Scientist: The target is a protein from Euteleosteomorpha with an AMP-binding enzyme C-terminal domain, and our sequence may cover just one domain. The binder is an 82-residue miniprotein.

Target: MIIRRGENIYPAEIEQFLHTHPKVQEAQVIGVRDERMGEQVCACIRLKEGQDCSREEIRDFCKGQISHFKIPHYVCVCDSYPLTASGRSRRSN

Starting binder: SSLERRIMLLLILAMQILDGKVEPVDDFEPKDPLEDLEIILRNIKNDIEEEKKEGASPEEIARLEKGYALMYERFEKKKAAQ

Where does it sit?

Colleague: On strands carrying the target's Gln28, Ile30, Cys44, Tyr74 and Cys76, and beside a helix bearing Arg55 and Arg59. The binder presents its first and second helices and the loop between them. Every structure and binding outcome here is a computed prediction, with nothing measured experimentally.

Scientist: What do F28A and E29D do in that loop?

Colleague: They give a predicted gain, and this mutant becomes the incumbent, the best design so far. Binder Phe28 rests on target His68 and Glu29 grazes target His73, while neither replacement holds a steady contact. Binder Asp27 also loses its salt bridge to target Arg59. The contacts don't explain the gain, and neither edit can take sole credit.

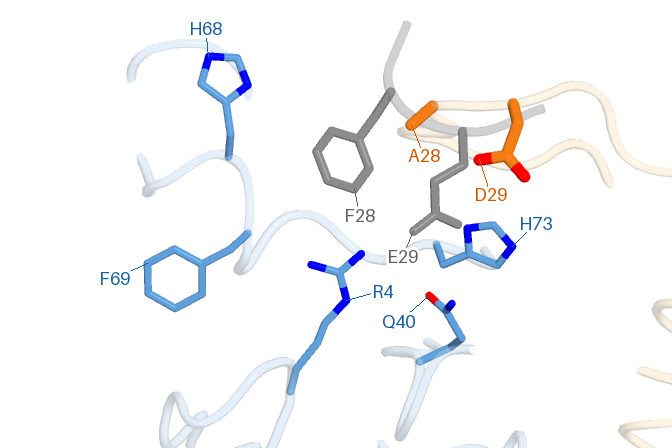
F28A and E29D near target Arg4, His68 and His73, with old side chains gray, new ones orange and target residues blue. Dashes in these pictures mark polar contacts in a single prediction; a bond that most other predictions lack is treated as absent in the text.

Scientist: And I40Y, in the second helix?

Colleague: A large predicted loss. Binder Ile40 lies against target Tyr74, but with tyrosine the complex cannot be placed reliably. The ring may be too bulky, though there is no trustworthy structure to confirm that.

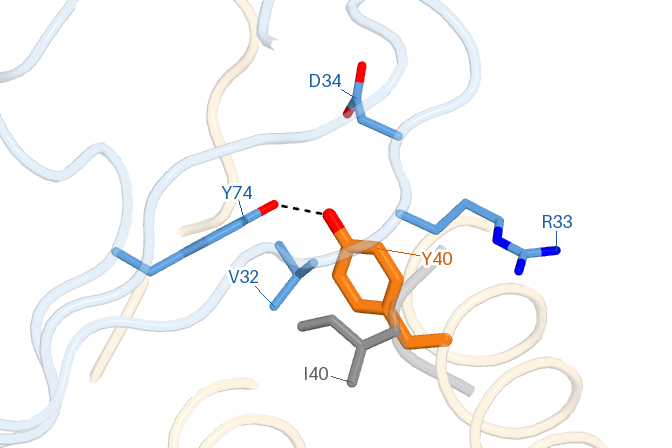
I40Y with target Val32, Arg33, Asp34 and Tyr74.

Scientist: How about E4Q in the first helix with K31F in the loop?

Colleague: Predicted binding is about level, so the incumbent stays. Binder position 4 makes no lasting contact either way. Phe31 reaches target Tyr74, which the lysine does not, and the binder moves, pairing its Asp29 with target Arg4. New contacts need not bring a net benefit.

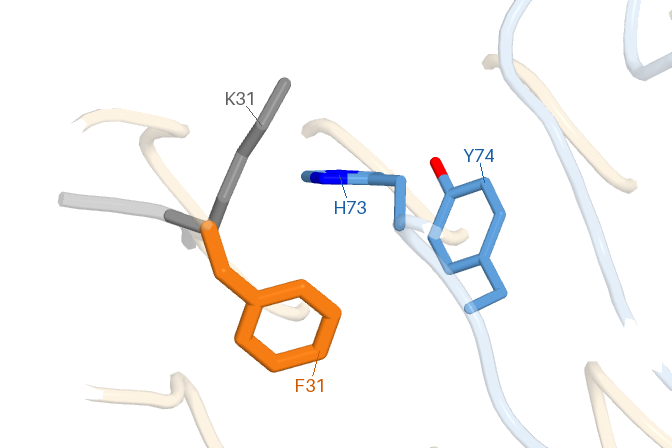
K31F with target His73 and Tyr74.

Scientist: What if I12S and N43S put a serine in each helix?

Colleague: The predicted loss is large. Binder Ile12 covers target Cys76 and Tyr81, whereas serine only brushes Tyr81. Binder Asn43 lies against target Val32 and Arg33 and hydrogen-bonds to the Arg33 backbone; its replacement just skims Val32. Serine is probably too short at one or both sites.

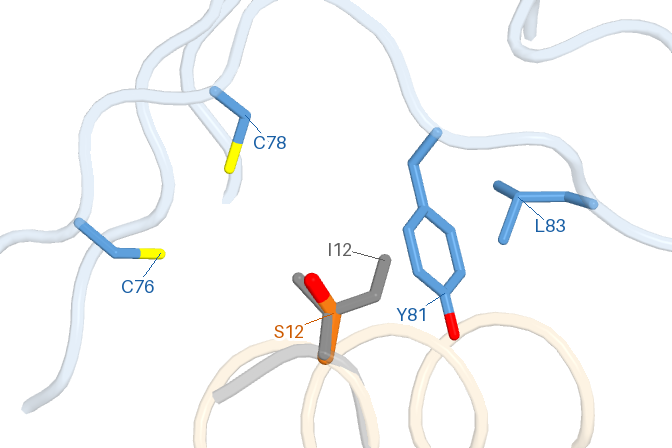
I12S with target Cys76, Cys78 and Tyr81.

Scientist: L13F in the first helix, with E51A in the second?

Colleague: That pair brings a predicted loss. Binder Leu13 meets target Tyr74, while phenylalanine lies over Cys42, Ala43, Cys44 and Cys76 instead. The binder repositions, and its Gln16 loses a hydrogen bond to the target's Val77 backbone. Position 51 stays off the target, so I suspect the larger ring, though it isn't tested alone.

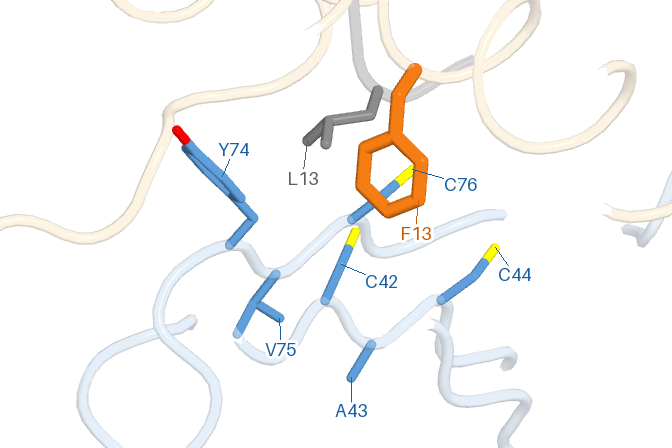
L13F with target Cys42, Cys44, Tyr74 and Cys76.

Scientist: What comes of I7A and L9I, both in the first helix?

Colleague: A predicted gain, making this the incumbent. Binder position 7 has no stable contact before or after, and Ile9 touches target Gln28, Ile30 and Cys44 just as leucine does. As the binder resettles, its Arg6 meets target Ile30 and leaves the like charge of target Arg33, although binder Asp47 loses its salt bridge to that arginine. Less repulsion may help, but the edits can't be separated.

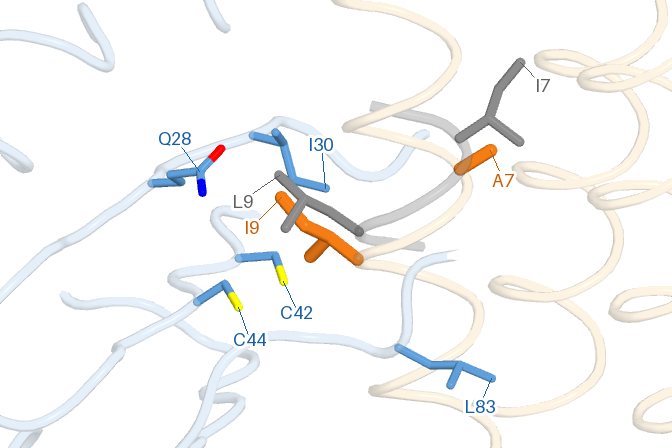
L9I and I7A with target Gln28, Ile30 and Cys44.

Scientist: Staying in that helix, I9V with L13I?

Colleague: Here the prediction is a large loss. Binder Val9 keeps target Ile30 but gives up Gln28 and Cys44. Binder Ile13 retains target Cys76 but not Tyr74, and binder Ile40 comes away from Tyr74 too. Both edits preserve hydrophobicity, so reach and shape seem to matter on these strands.

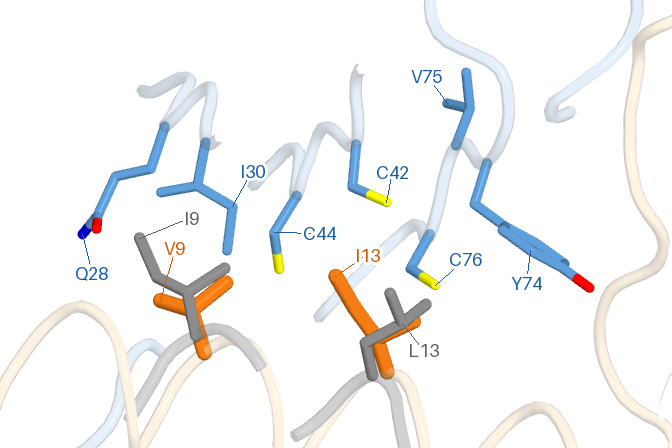
I9V and L13I with target Gln28, Ile30, Cys44, Tyr74 and Cys76.

Scientist: And E35D, in the second helix?

Colleague: No real change is predicted, and the incumbent remains. Binder Glu35 forms a salt bridge with target Arg36 that the shorter aspartate drops, and binder Lys31 ends up near that arginine. The bridge appears dispensable.

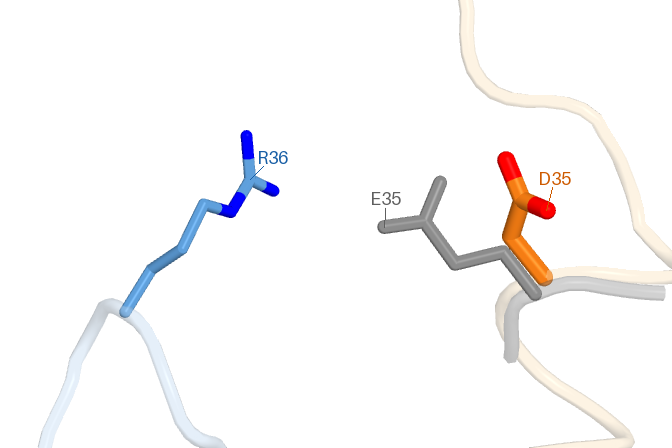
E35D with target Arg36.

Scientist: Back in the loop, what does A28D do?

Colleague: It yields a predicted gain and is carried forward. Where alanine has no regular partner, binder Asp28 forms salt bridges with target Arg4 and Arg5. Binder Asp27 also gains a hydrogen bond to target His73, and binder Asp29 meets target Met37, while nearing the like-charged target Asp34. A carboxylate facing neighboring arginines plausibly anchors the loop.

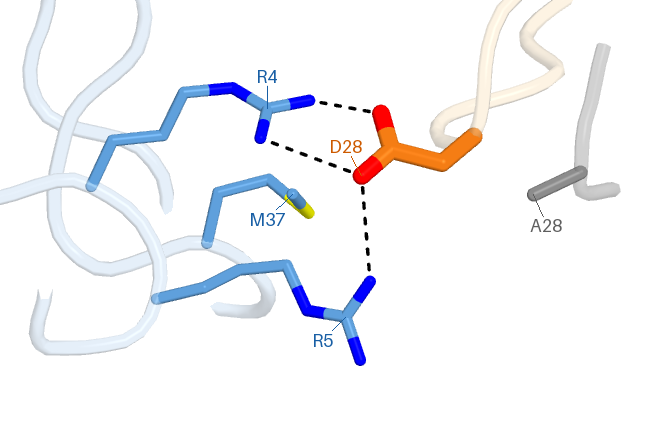
A28D with target Arg4, Arg5 and Met37, the old binder overlaid on the new pose.

Scientist: Then I12L together with D28E?

Colleague: Those come out as a predicted loss. Binder Leu12 keeps isoleucine's contact with target Cys76 and adds Cys78. Glu28, however, loses the bridges to target Arg4 and Arg5, and binder Val25 leaves target Arg59. Charge alone may be insufficient without aspartate's geometry, though I12L could contribute.

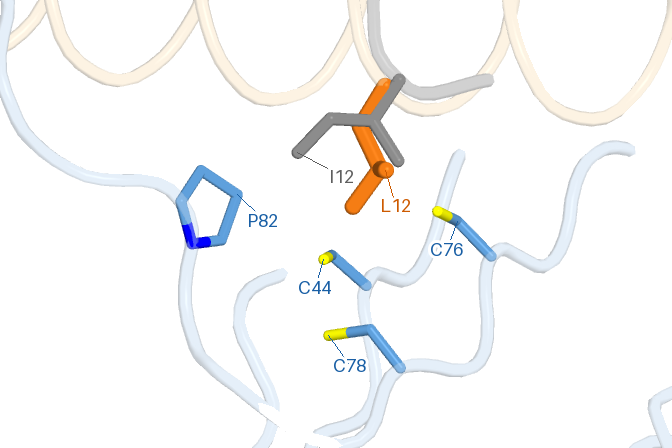
I12L with target Cys44, Cys76, Cys78 and Pro82.

Scientist: What about I40M?

Colleague: A large loss is predicted. Methionine keeps the contact with target Tyr74 and adds Val32, but the binder's loop suffers: Val25 and Asp27 part from target His73, and Asp28 from target Arg4. Isoleucine's compact, branched shape may help seat the loop.

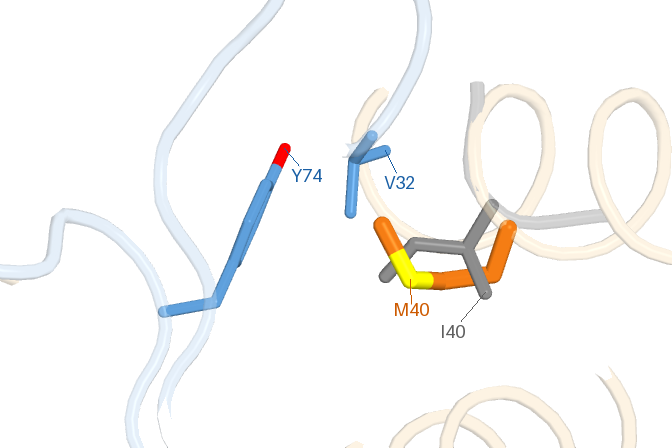
I40M with target Val32 and Tyr74.

Scientist: How does I9Q fare with D27T?

Colleague: It shows a predicted loss. Binder Gln9 hydrogen-bonds to target Gln28 and still touches Cys44, but gives up the nonpolar Ile30. Binder Thr27 trades aspartate's hydrogen bond to target His73 for glancing contacts, and binder Glu23 approaches the like-charged target Glu56. Either edit could be responsible.

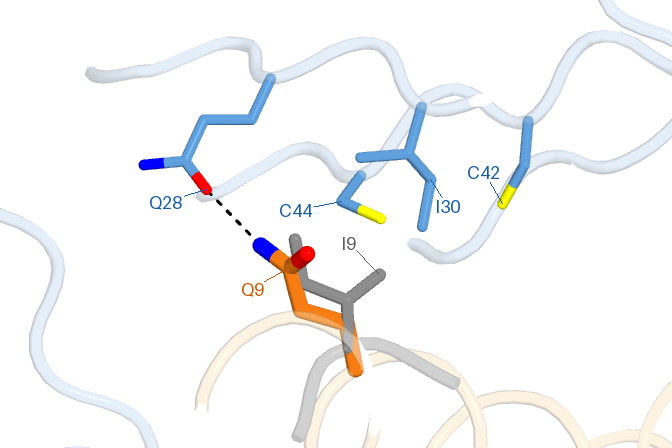
I9Q with target Gln28, Ile30, Cys42 and Cys44.

Scientist: And V25A with D29I, both in the loop?

Colleague: The mutant registers a predicted loss. Binder Val25 lies against target Arg59 and His73, which alanine scarcely reaches. Binder Asp29 has a salt bridge to target Arg36, a hydrogen bond to Gln40 and contact with Met37 and His73; isoleucine only grazes Arg36. The loop also lets go of target Arg55 and Arg4. Escaping the charge of target Asp34 apparently doesn't compensate.

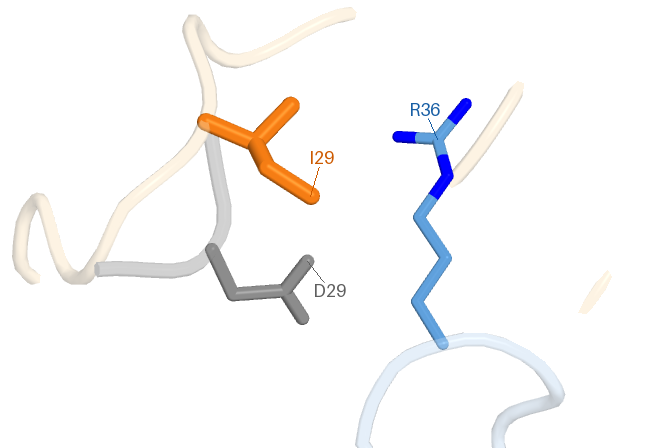
D29I with target Arg36, the old binder overlaid on the new pose.

Scientist: What happens with D28Q alone?

Colleague: A predicted loss. Neutral glutamine cannot form the salt bridges to target Arg4 and Arg5 and finds no other lasting partner. Binder Val22 also leaves target Arg55, and binder Val25 leaves Arg59 and His73. That supports aspartate as an anchor for the wider loop.

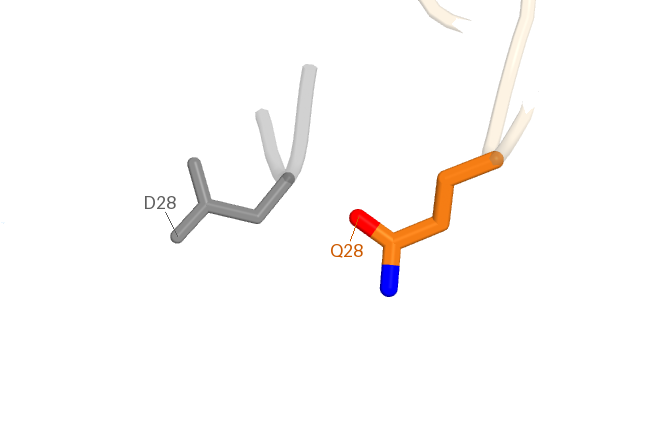
D28Q, with the old binder overlaid on the new pose and no target residue near enough to draw.

Scientist: Q16R in the first helix, plus D28L?

Colleague: Together they cause a large predicted loss. Binder Arg16 keeps the hydrogen bond to the target's Val77 backbone and touches Cys76, but loses glutamine's bond to target Arg55, perhaps through charge repulsion. Binder Leu28 swaps the arginine bridges for contact with target His68, and binder Asp29 loses target Arg36. Both edits remove polar pairings, so I can't divide the blame.

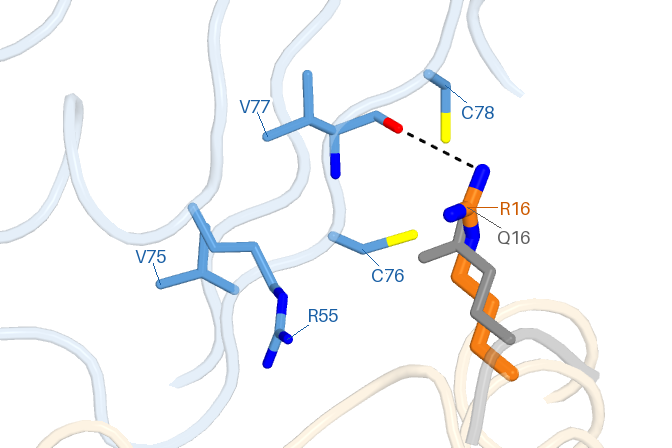
Q16R with target Arg55, Cys76 and Val77.

Scientist: And I40Y on the present incumbent?

Colleague: Again the predicted loss is large. This time tyrosine can be seen against target Tyr74, but the binder is displaced. Its Ile12 reaches target Pro82, while its Asp27 and Asp29 lose hydrogen bonds to target His73 and Gln40. As with methionine, a longer side chain seems to unsettle the loop.

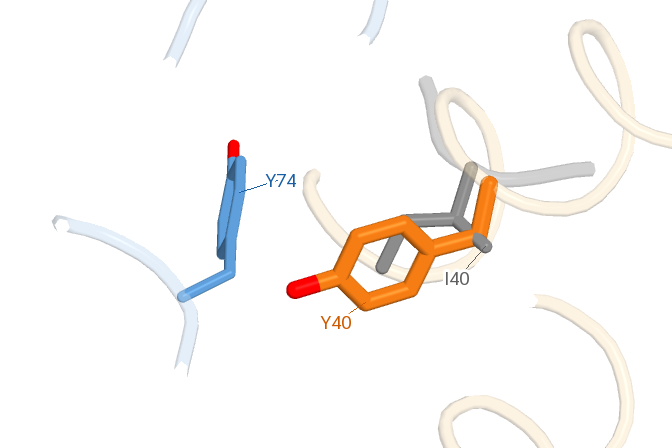
I40Y with target Tyr74.

Scientist: What about R6L, in the first helix?

Colleague: Predicted binding takes a large loss. Binder Arg6 hydrogen-bonds to the backbone of target Gly31, which a leucine side chain cannot do. Leucine settles on target Ile30 instead, while binder Ile9 and Leu10 lose that residue and Ile9 also leaves target Gln28. The arginine probably keeps the helix aligned.

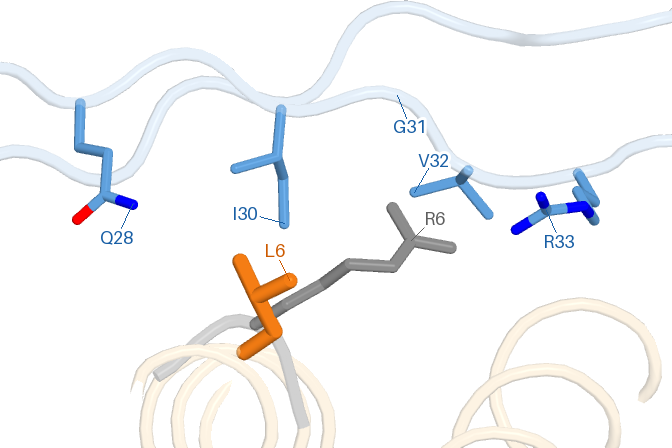
R6L with target Ile30, Gly31 and Arg33.

Scientist: Which design is best overall?

Colleague: The incumbent carrying I7A, L9I, F28D and E29D. It shows a large predicted gain over the start, with a confidently modelled interface.

Its sequence: SSLERRAMILLILAMQILDGKVEPVDDDDPKDPLEDLEIILRNIKNDIEEEKKEGASPEEIARLEKGYALMYERFEKKKAAQ

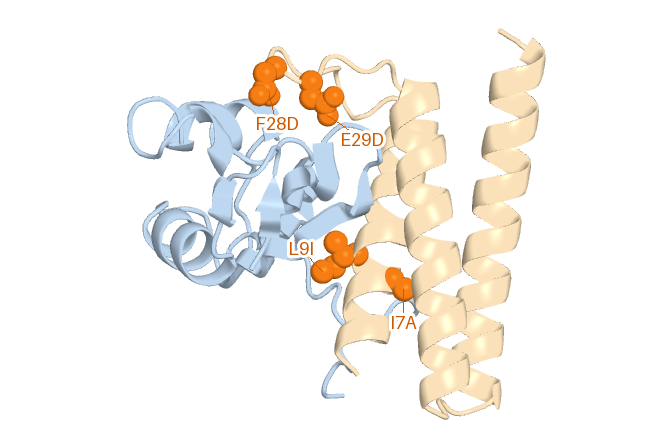
The final complex, with the target pale blue, the binder pale orange and side chains that differ from the start as orange spheres.

Scientist: So what does this target want from a binder?

Colleague: The predictions favor aliphatic side chains fitted to its strands: binder Ile9 and Leu10 on target Ile30, Ile12 and Leu13 on target Cys76, and Leu13 and Ile40 on target Tyr74. Around them, binder Arg6, Gln16 and Asn43 hydrogen-bond to the target's backbone at Gly31, Val77 and Arg33.

In the loop, they favor Val25 against target Arg59 and His73, followed by short acidic residues: Asp27 for target His73, Asp28 for target Arg4 and Arg5, and Asp29 for target Arg36 and Gln40. The evidence is most direct for binder Arg6, Asp28 and Ile40, which are each edited alone.

The predictions argue against methionine or tyrosine at binder position 40, leucine at 6, and a longer or neutral residue at 28. Less certainly, since those edits come in pairs, they disfavor a ring at 13, a positive charge at 16, and smaller side chains at 9, 12, 25 or 43.